# Mutating a nanobody against an ABM domain-containing protein

The surface that the nanobody came to cover on its target, an ABM domain-containing protein, consisted of two helical stretches and the loops beside them. It mixed charged and polar side chains, which can form salt bridges and hydrogen bonds, with nonpolar ones such as tryptophan, methionine and valine.

Target sequence: MARFMAIHNVPGITEEQFKEKLQGVAKWRPDRRTTILKVYADIDNGKIVSECEAAEQQHFEDWIKMVGWEAESIHSIDLVCQVGNFWNF

Starting nanobody: QLQLQESGPGLVKPSETLSLTCTVSGGGSSLSFFFWGWIRQPPGKGLEWIGHINDRGNTNYNPSLENRVTISVDTSKNQFSLKLSSVTAADTAVYYCARSLGAGFLEEFINYRGQGTLVTVSS

Predicted structure:
Amino acid sequence: MARFMAIHNVPGITEEQFKEKLQGVAKWRPDRRTTILKVYADIDNGKIVSECEAAEQQHFEDWIKMVGWEAESIHSIDLVCQVGNFWNF
Amino acid sequence: QLQLQESGPGLVKPSETLSLTCTVSGGGSSLSFFFWGWIRQPPGKGLEWIGHINDRGNTNYNPSLENRVTISVDTSKNQFSLKLSSVTAADTAVYYCARSLGAGFLEEFINYRGQGTLVTVSS
């Protein structure tokens, strides 16, 4: 399995429309080839970043078309770093 | 609350074109970000998807109807429309406009639907 992210530009979307879309997607689970991991939203500027796990990028592209979240760009994720250290004070 | 309202003639003659308009109003009435479509229910039968359109004009039609169907959108009026050409008695149905969360033709994708309008095809 690989990881991908997509950047979406959706000017004018409201917080309510965003929540309705995500709740619907989670309910109907439209594509088993793509698992959505995280979604980040800057509602005021209409920017959405979605992160998925899939065997290949085409699976994520097919999911995007079905949901209607047209992506301005799609990127493979080669590395993930979990930032943070435990500190002893 | 988002509202969808169908409008158009309730009676259409055979071989003519059935034409309906859906007006979207209320909170969240922008046509962006969702799919907007038409479904119908013939008397005594189940729901049948006709097709849908997004705000950019991209359409997806039921293959059994696609040679007779045109769906259009007018974002300036928050309206979308259905034209079904060459109608017969088999096209008699209650027609609904709908907002869909996804591009597929699954009933669970519909999260808002109009009250429906009966269109009768009769001589």
């Amino acid at each position: 399995m690989a990881r991908f992210m997509a950047i979406h530009n959706v000017p004018g979307i409201t917080e309510e429309q965003f929540k309705e879309k995500l709740q619907g997607v989670a309910k109907w689970r439209p594509d088993r080839r793509t698992t959505i991991l995280k979604v980040y939203a800057d509602i005021d500027n209409g920017k959405i970043v979605s992160e998925c796990e899939a065997a290949e990028q085409q699976h994520f592209e097919d999911w995007i078309k079905m949901v209607g979240w047209e992506a301005e760009s799609i990127h493979s994720i080669d590395l993930v770093c979990q930032v943070g250290n435990f500190w002893n004070f | 609350q988002l509202q969808l309202q169908e409008s158009g003639p309730g009676l259409v003659k055979p071989s003519e074109t059935l034409s309906l308009t859906c007006t979207v109003s209320g909170g969240g009435s922008s046509l962006s970000f969702f799919f907007w479509g038409w479904i119908r229910q013939p008397p005594g039968k189940g729901l049948e998807w006709i097709g849908h359109i997004n705000d950019r004009g991209n359409t997806n039609y039921n293959p059994s109807l696609e040679n007779r169907v045109t769906i259009s959108v007018d974002t300036s009026k928050n309206q979308f429309s259905l034209k079904l050409s060459s109608v017969t008695a088999a096209d008699t149905a209650v027609y609904y406009c709908a907002r869909s969360l996804g591009a597929g033709f699954l009933e669970e994708f519909i999260n808002y639907r109009g009250q429906g309008t009966l269109v009768t095809v009769s001589s």

All structures and outcomes here were computed, and none was measured. Residues are numbered sequentially along each chain, not by an antibody scheme. Each variant was made from and compared with the reference, the best design up to that point, and its mutations were kept only if it ranked higher. The first reference, the starting nanobody, could not be placed reliably on the target.

## Phe33→Tyr + Arg99→Asn

This variant ranked lower than the start. It added a hydroxyl in the binding loop CDR1 and removed a positive charge from CDR3. Neither design had a dependable pose, so contacts could not explain the difference.

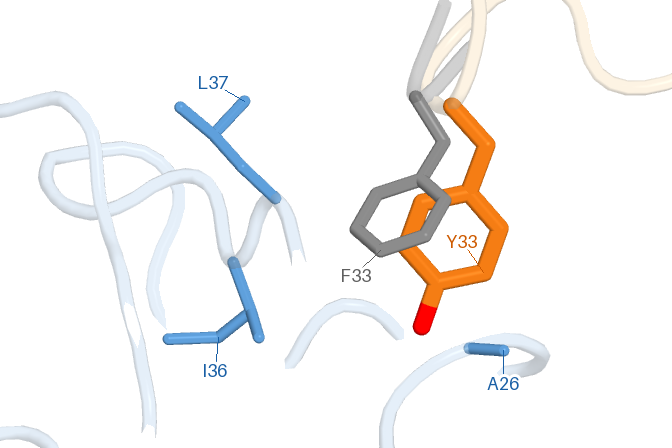
Phe33→Tyr is shown with the old binder laid onto the new pose, the old side chain gray, the new one orange, and target Ala26, Ile36 and Leu37 blue. These views use one predicted model apiece and draw its polar contacts as dashes; the discussion ignores those that don't recur across predictions.

## Phe33→Leu + Gly102→Ala

Computed binding went down. An aliphatic side chain replaced the ring at position 33 and a methyl group was added in CDR3, but the nanobody's placement remained uncertain.

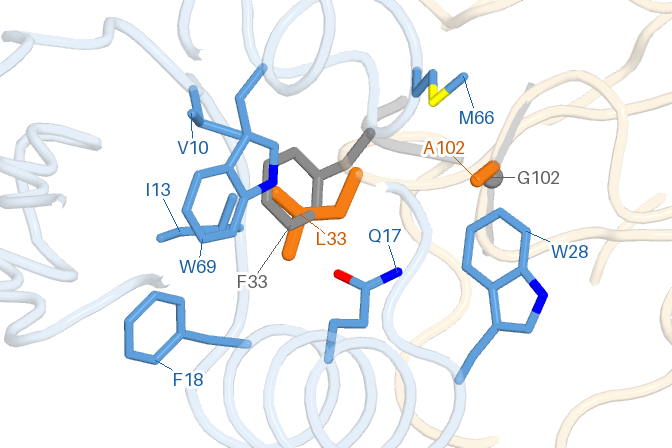
Phe33→Leu and Gly102→Ala are shown with target residues including Ile13, Trp28, Met66 and Trp69.

## Gly28→Thr + Phe34→Thr + Arg99→Met

These mutations gave a poorer predicted binder. CDR1 gained two small, branched polar residues and CDR3 lost a charge, again with no trustworthy interface to interpret.

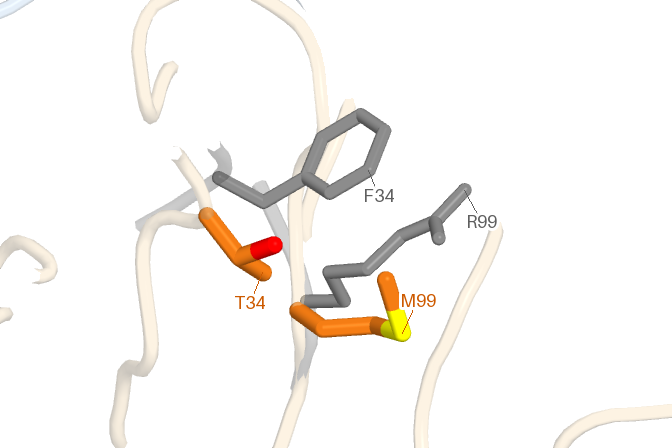
Phe34→Thr and Arg99→Met are shown with the old binder laid onto the new pose and no target residue near enough to draw.

## Leu101→Ile + Phe109→Tyr

Predicted binding was weaker with this conservative CDR3 pair. Moving a side-chain branch and adding a hydroxyl left the pose unresolved, and the start remained the reference.

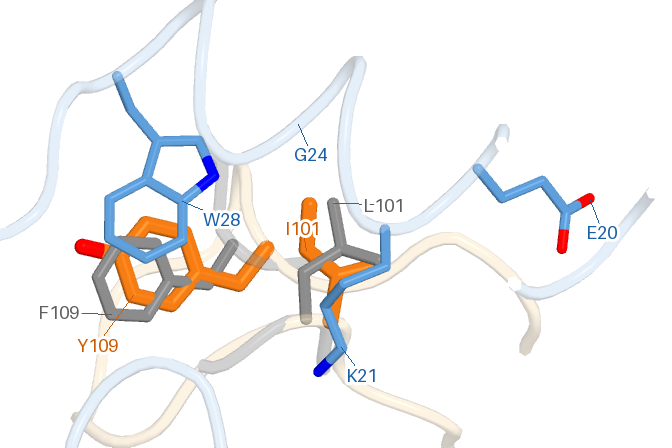
Leu101→Ile and Phe109→Tyr appear with target Glu20, Lys21, Gly24 and Trp28.

## Phe33→Gly + Gly102→Leu

This variant ranked far higher and became the reference. A defined pose emerged, in which the backbone of Gly33 hydrogen-bonded to target Lys21, while Leu102 rested against target Trp28, Pro30, Met66 and Val67.

Leucine suited that nonpolar patch, where glycine had no side chain to offer. Removing the ring at position 33 may also have let CDR1 approach more closely. Because the mutations arrived together, neither could take the credit alone.

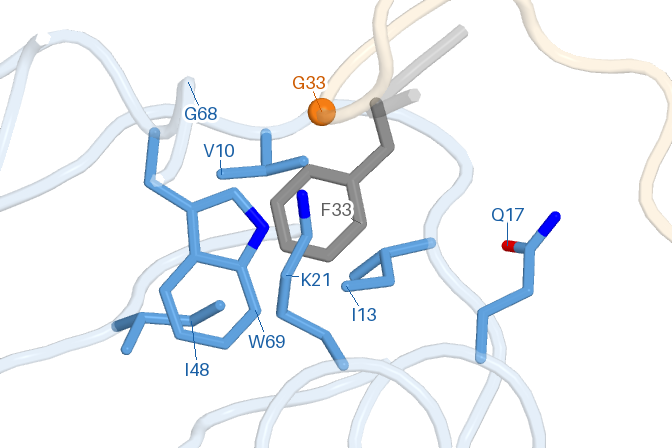
Phe33→Gly is shown among target residues including Ile13, Gln17, Lys21 and Trp69.

## Ser30→His + Ser32→Leu + Arg99→Ala

Computed binding went down sharply, and the pose became unreliable. In the reference, Ser30 had touched target Gly12, and Ser32 had met target Val10 and hydrogen-bonded to the backbone of target Pro11. Arg99 had formed a salt bridge with target Glu20. Alanine could not keep that charge pair, and the larger CDR1 residues may have crowded the target loop.

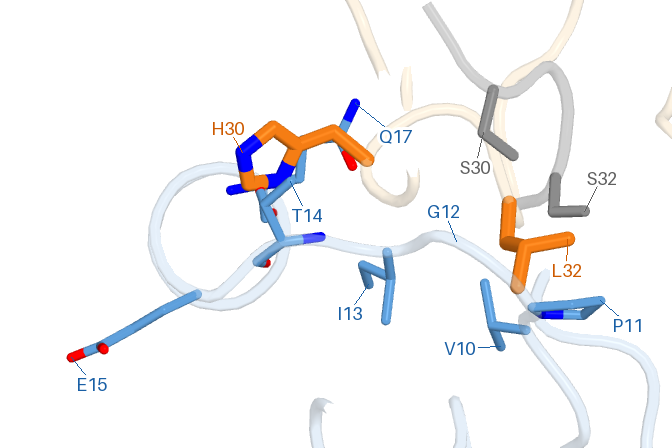
Ser30→His and Ser32→Leu are laid onto the earlier design's pose, near target residues including Val10, Pro11 and Gly12.

## Arg56→Gly + Ala103→Glu

The variant was inferior by the score. Arg56 in CDR2 had formed a salt bridge with target Glu70, whereas glycine made no lasting contact. Glu103 kept alanine's packing and backbone-to-backbone hydrogen bond with target Met66, a bond that needs no particular side chain.

Binder Phe105 gained contacts with target Trp28, Pro30 and Met66, while binder Phe109 lost its contact with that tryptophan. The missing salt bridge was a plausible cause of the decline, though it was not tested alone.

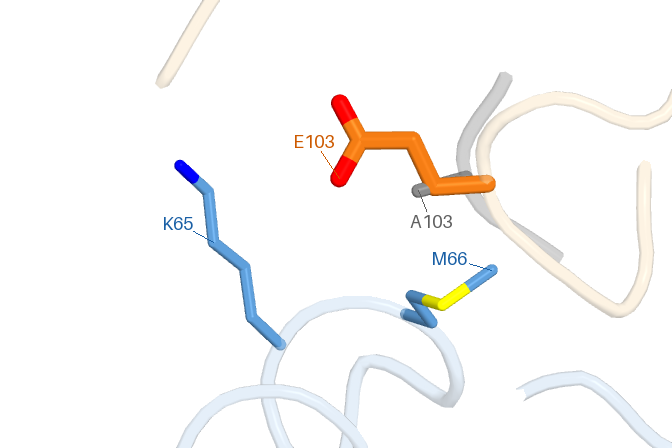
Ala103→Glu appears beside target Lys65 and Met66.

## Phe34→Tyr + Arg99→Lys + Leu101→Gly

This was a far poorer predicted binder, with no reliable placement. All three original residues had engaged one target helix: Phe34 lay against its Gln17 and Lys21, Arg99 paired with its Glu20, and Leu101 touched Glu20 while hydrogen-bonding to Lys21 through the backbone. Lysine retained the charge but not arginine's reach, and glycine may have loosened CDR3.

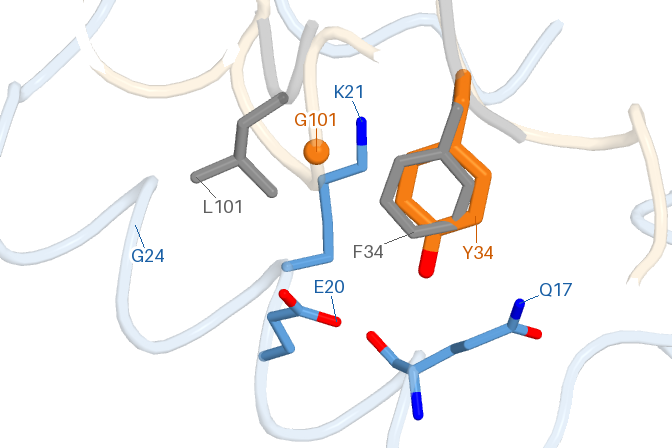
Leu101→Gly and Phe34→Tyr are laid onto the earlier design's pose, beside target Gln17, Glu20, Lys21 and Gly24.

## Gly33→Phe + Glu108→Asp + Asn111→Asp

Predicted binding was much weaker, and no dependable pose remained. Gly33 had hydrogen-bonded to target Lys21, Glu108 had leaned on target Trp28, and Asn111 had hydrogen-bonded to target Glu20. The restored ring may have hindered CDR1, and Asp111 would have brought a negative charge close to that glutamate.

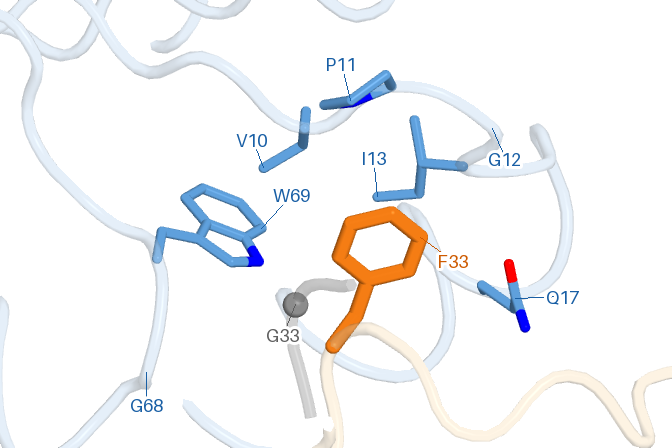
Gly33→Phe is shown with target residues including Val10, Ile13, Gln17 and Trp69.

## Arg56→Ile + Glu108→Asp

The pair ranked far lower and left the placement uncertain. Isoleucine could not reproduce the salt bridge from Arg56 to target Glu70. Aspartate, one methylene shorter than glutamate, may have reached target Trp28 less easily.

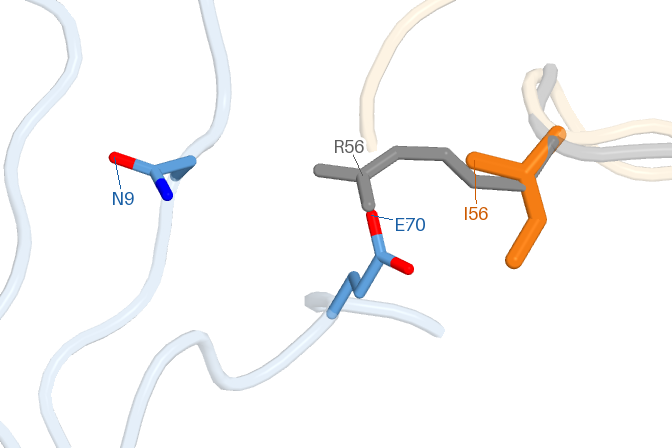
Arg56→Ile appears with target Asn9 and Glu70.

## Ser32→Trp + Gly33→Gln + Tyr112→Lys

Computed binding dropped steeply, and the nanobody could no longer be placed with confidence. Ser32 had sat against target Val10 and Pro11, and Gly33 against target Lys21, while Tyr112 had only grazed target Glu20. Enlarging two adjacent small residues may have overfilled the space between CDR1 and the target.

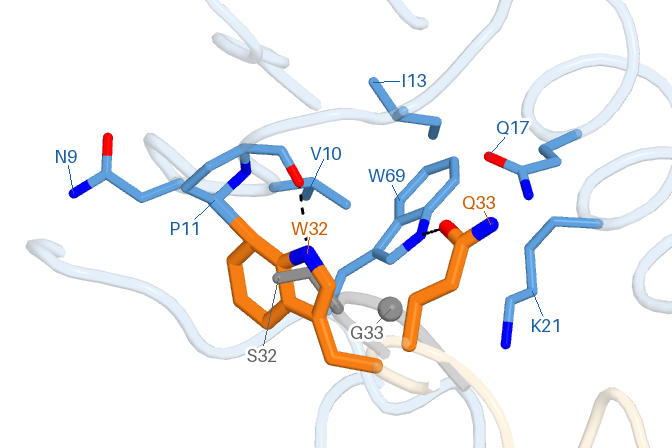
Gly33→Gln and Ser32→Trp are shown with target residues including Val10, Pro11, Lys21 and Trp69.

## Gly28→Ser + Ser32→Val + Phe109→His

Computed binding went up, and this variant became the reference. Ser28 kept glycine's backbone hydrogen bond to target Gln17, packed against that residue, and added hydrogen bonds to target Thr14 and Glu16. Val32 gave up serine's bond to target Pro11 but nestled against target Val10, Gly12 and Ile13. His109 stayed on target Trp28 without phenylalanine's contact to target Met66.

Elsewhere, the Gly33 backbone gained a hydrogen bond to target Trp69, Arg56 gained one to the backbone of target Asn9, and Leu102 lost contact with target Trp28. The gain plausibly came from matching a hydroxyl to polar neighbours and a compact hydrophobe to a nonpolar loop.

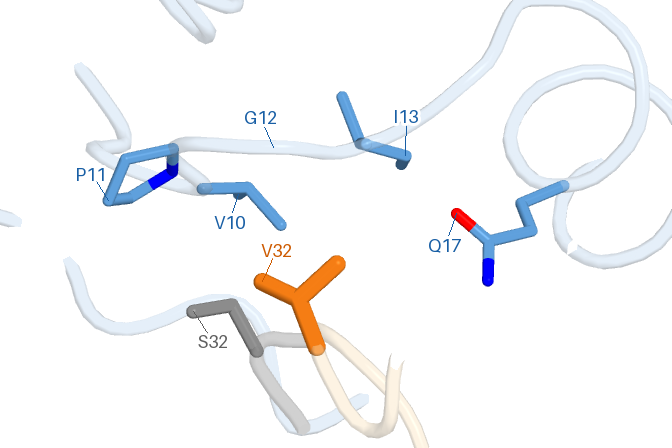
Ser32→Val is shown beside target Val10, Pro11, Gly12, Ile13 and Gln17.

## Ser28→Leu + His109→Leu

The two leucines made a poorer predicted binder. Leu28 touched target Thr14 and Glu16 but lacked serine's hydrogen bonds, a likely cost at this polar spot. Leu109 met target Trp28 as histidine had. New packing between Val32 and target Pro11, and a hydrogen bond from Asn111 to target Glu20, did not compensate.

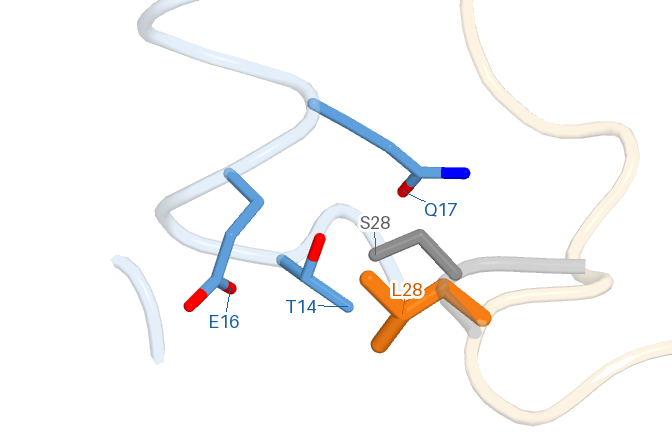
Ser28→Leu appears with target Thr14, Glu16 and Gln17.

## Phe34→Trp + His109→Val

This variant was far inferior by the score. Trp34 kept phenylalanine's contacts with target Gln17 and Lys21 and added target Glu20, while Val109 still met target Trp28. Binder Leu101 even gained packing against target Lys21, Gly24 and Val25. The contacts did not explain the loss, a reminder that touching more of the target need not improve a design.

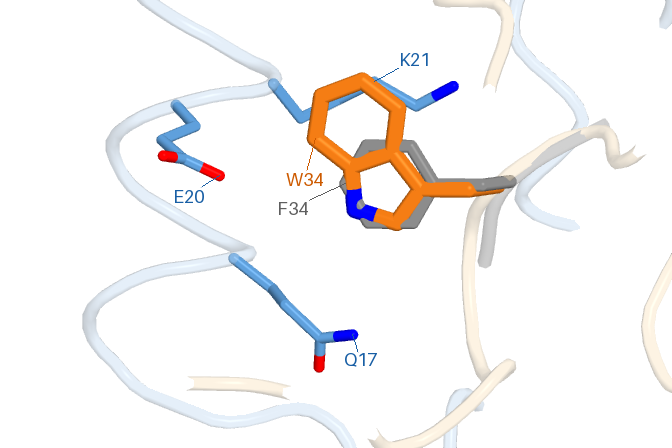
Phe34→Trp is shown against target Gln17, Glu20 and Lys21.

## Phe34→Trp + Leu102→Asp

Predicted binding was far weaker, with no credible pose. Phe34 had rested on target Gln17 and Lys21, and Leu102 on target Pro30, Met66 and Val67. Burying a carboxylate in that nonpolar patch would probably be costly. However, Trp34 had also appeared in the previous large loss, so aspartate could not be blamed alone.

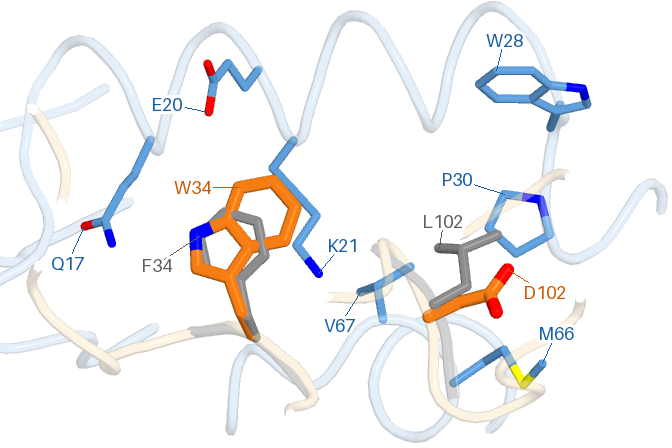
Phe34→Trp and Leu102→Asp appear with target residues including Gln17, Lys21, Pro30 and Met66.

## Leu101→Ala + Gly104→Ile

This variant was a better predicted binder and became the reference. Ala101 preserved the backbone hydrogen bond to target Lys21 and now packed against it too. Ile104 lay against target Met66, which glycine had only brushed. Binder Phe34 added contact with target Glu20, and Leu102 regained target Trp28.

The smaller residue at 101 may have let CDR3 settle closer, while isoleucine gave the methionine a nonpolar partner. Their separate contributions were unknown.

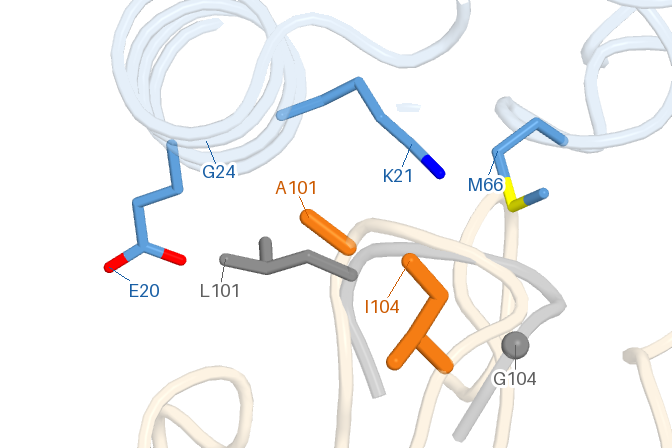
Leu101→Ala and Gly104→Ile are shown with target Glu20, Lys21, Gly24 and Met66.

## Phe34→Ile + Phe35→Leu

The variant ranked much lower and lost its defined pose. Phe34 had covered target Gln17, Glu20 and Lys21, and Phe35 had covered target Met66, Val67 and Gly68. Both replacements were hydrophobic, which suggested that the size or flatness of at least one ring mattered.

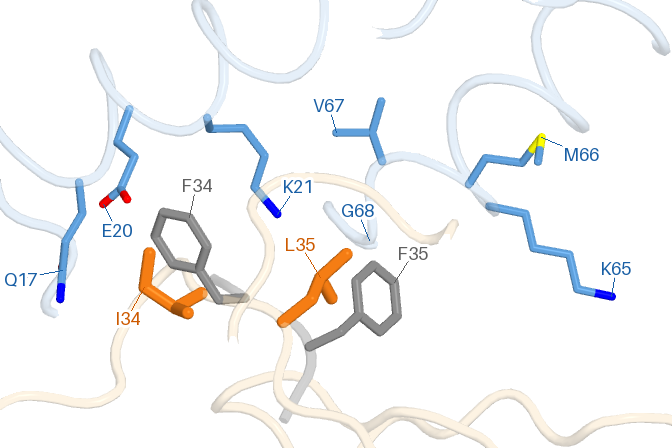
Phe35→Leu and Phe34→Ile appear with target residues including Gln17, Lys21, Met66 and Val67.

## Ser28→Gly + Gly33→Phe

Computed binding went down greatly when these two starting residues returned. Gly28 held none of serine's contacts with target Thr14, Glu16 and Gln17. Phe33 kept the backbone bond to target Lys21 and lost the one to target Trp69, while packing against target Val10, Ile13 and Gln17.

Binder Ser30 lost its hydrogen bonds to target Gln17 and Val32 lost target Ile13, although Ile104 gained target Trp28. The ring may have made its contacts by displacing its CDR1 neighbours.

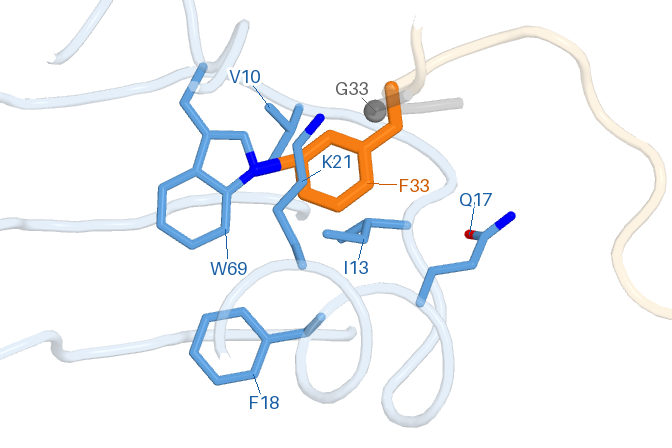
Gly33→Phe is shown among target residues including Val10, Ile13, Gln17 and Lys21.

## The final design and what the target favored

The best design was the Leu101→Ala + Gly104→Ile variant, which also carried Phe33→Gly + Gly102→Leu and Gly28→Ser + Ser32→Val + Phe109→His. It ranked far higher than the start, and its predicted interface was moderately confident.

Final nanobody: QLQLQESGPGLVKPSETLSLTCTVSGGSSSLVGFFWGWIRQPPGKGLEWIGHINDRGNTNYNPSLENRVTISVDTSKNQFSLKLSSVTAADTAVYYCARSALAIFLEEHINYRGQGTLVTVSS

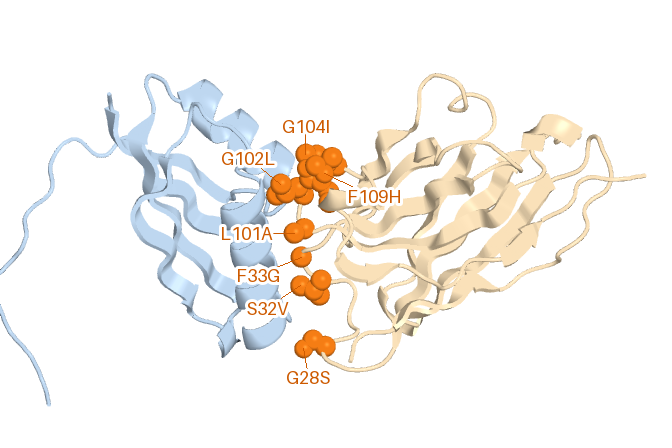
The whole final complex is shown with the target pale blue, the binder pale orange, and side chains that differ from the start as orange spheres.

Since every variant combined mutations, preferences at single positions remained inferences. In CDR1, the predictions favored small residues followed by two phenylalanines. Ser28 and Ser30 supplied hydrogen bonds around target Thr14, Glu16 and Gln17, Val32 fitted against target Gly12 and Ile13, and Gly33 offered its backbone to target Lys21 and Trp69. Phe34 and Phe35 each rested on one of the helical stretches.

In CDR3, they favored a small Ala101 beside target Lys21 and nonpolar Leu102 and Ile104 on the patch around target Met66. Ala103 bonded to that methionine's backbone, while Glu108 and His109 lay against target Trp28. Arg56 in CDR2 and Arg99 in CDR3 paired with target Glu70 and Glu20 respectively, and Tyr112 also hydrogen-bonded to the latter.

The predictions disfavored combinations that added bulk at binder position 33, replaced either phenylalanine or either arginine, removed the hydroxyl at 28, shortened Glu108, or put a negative charge at 102.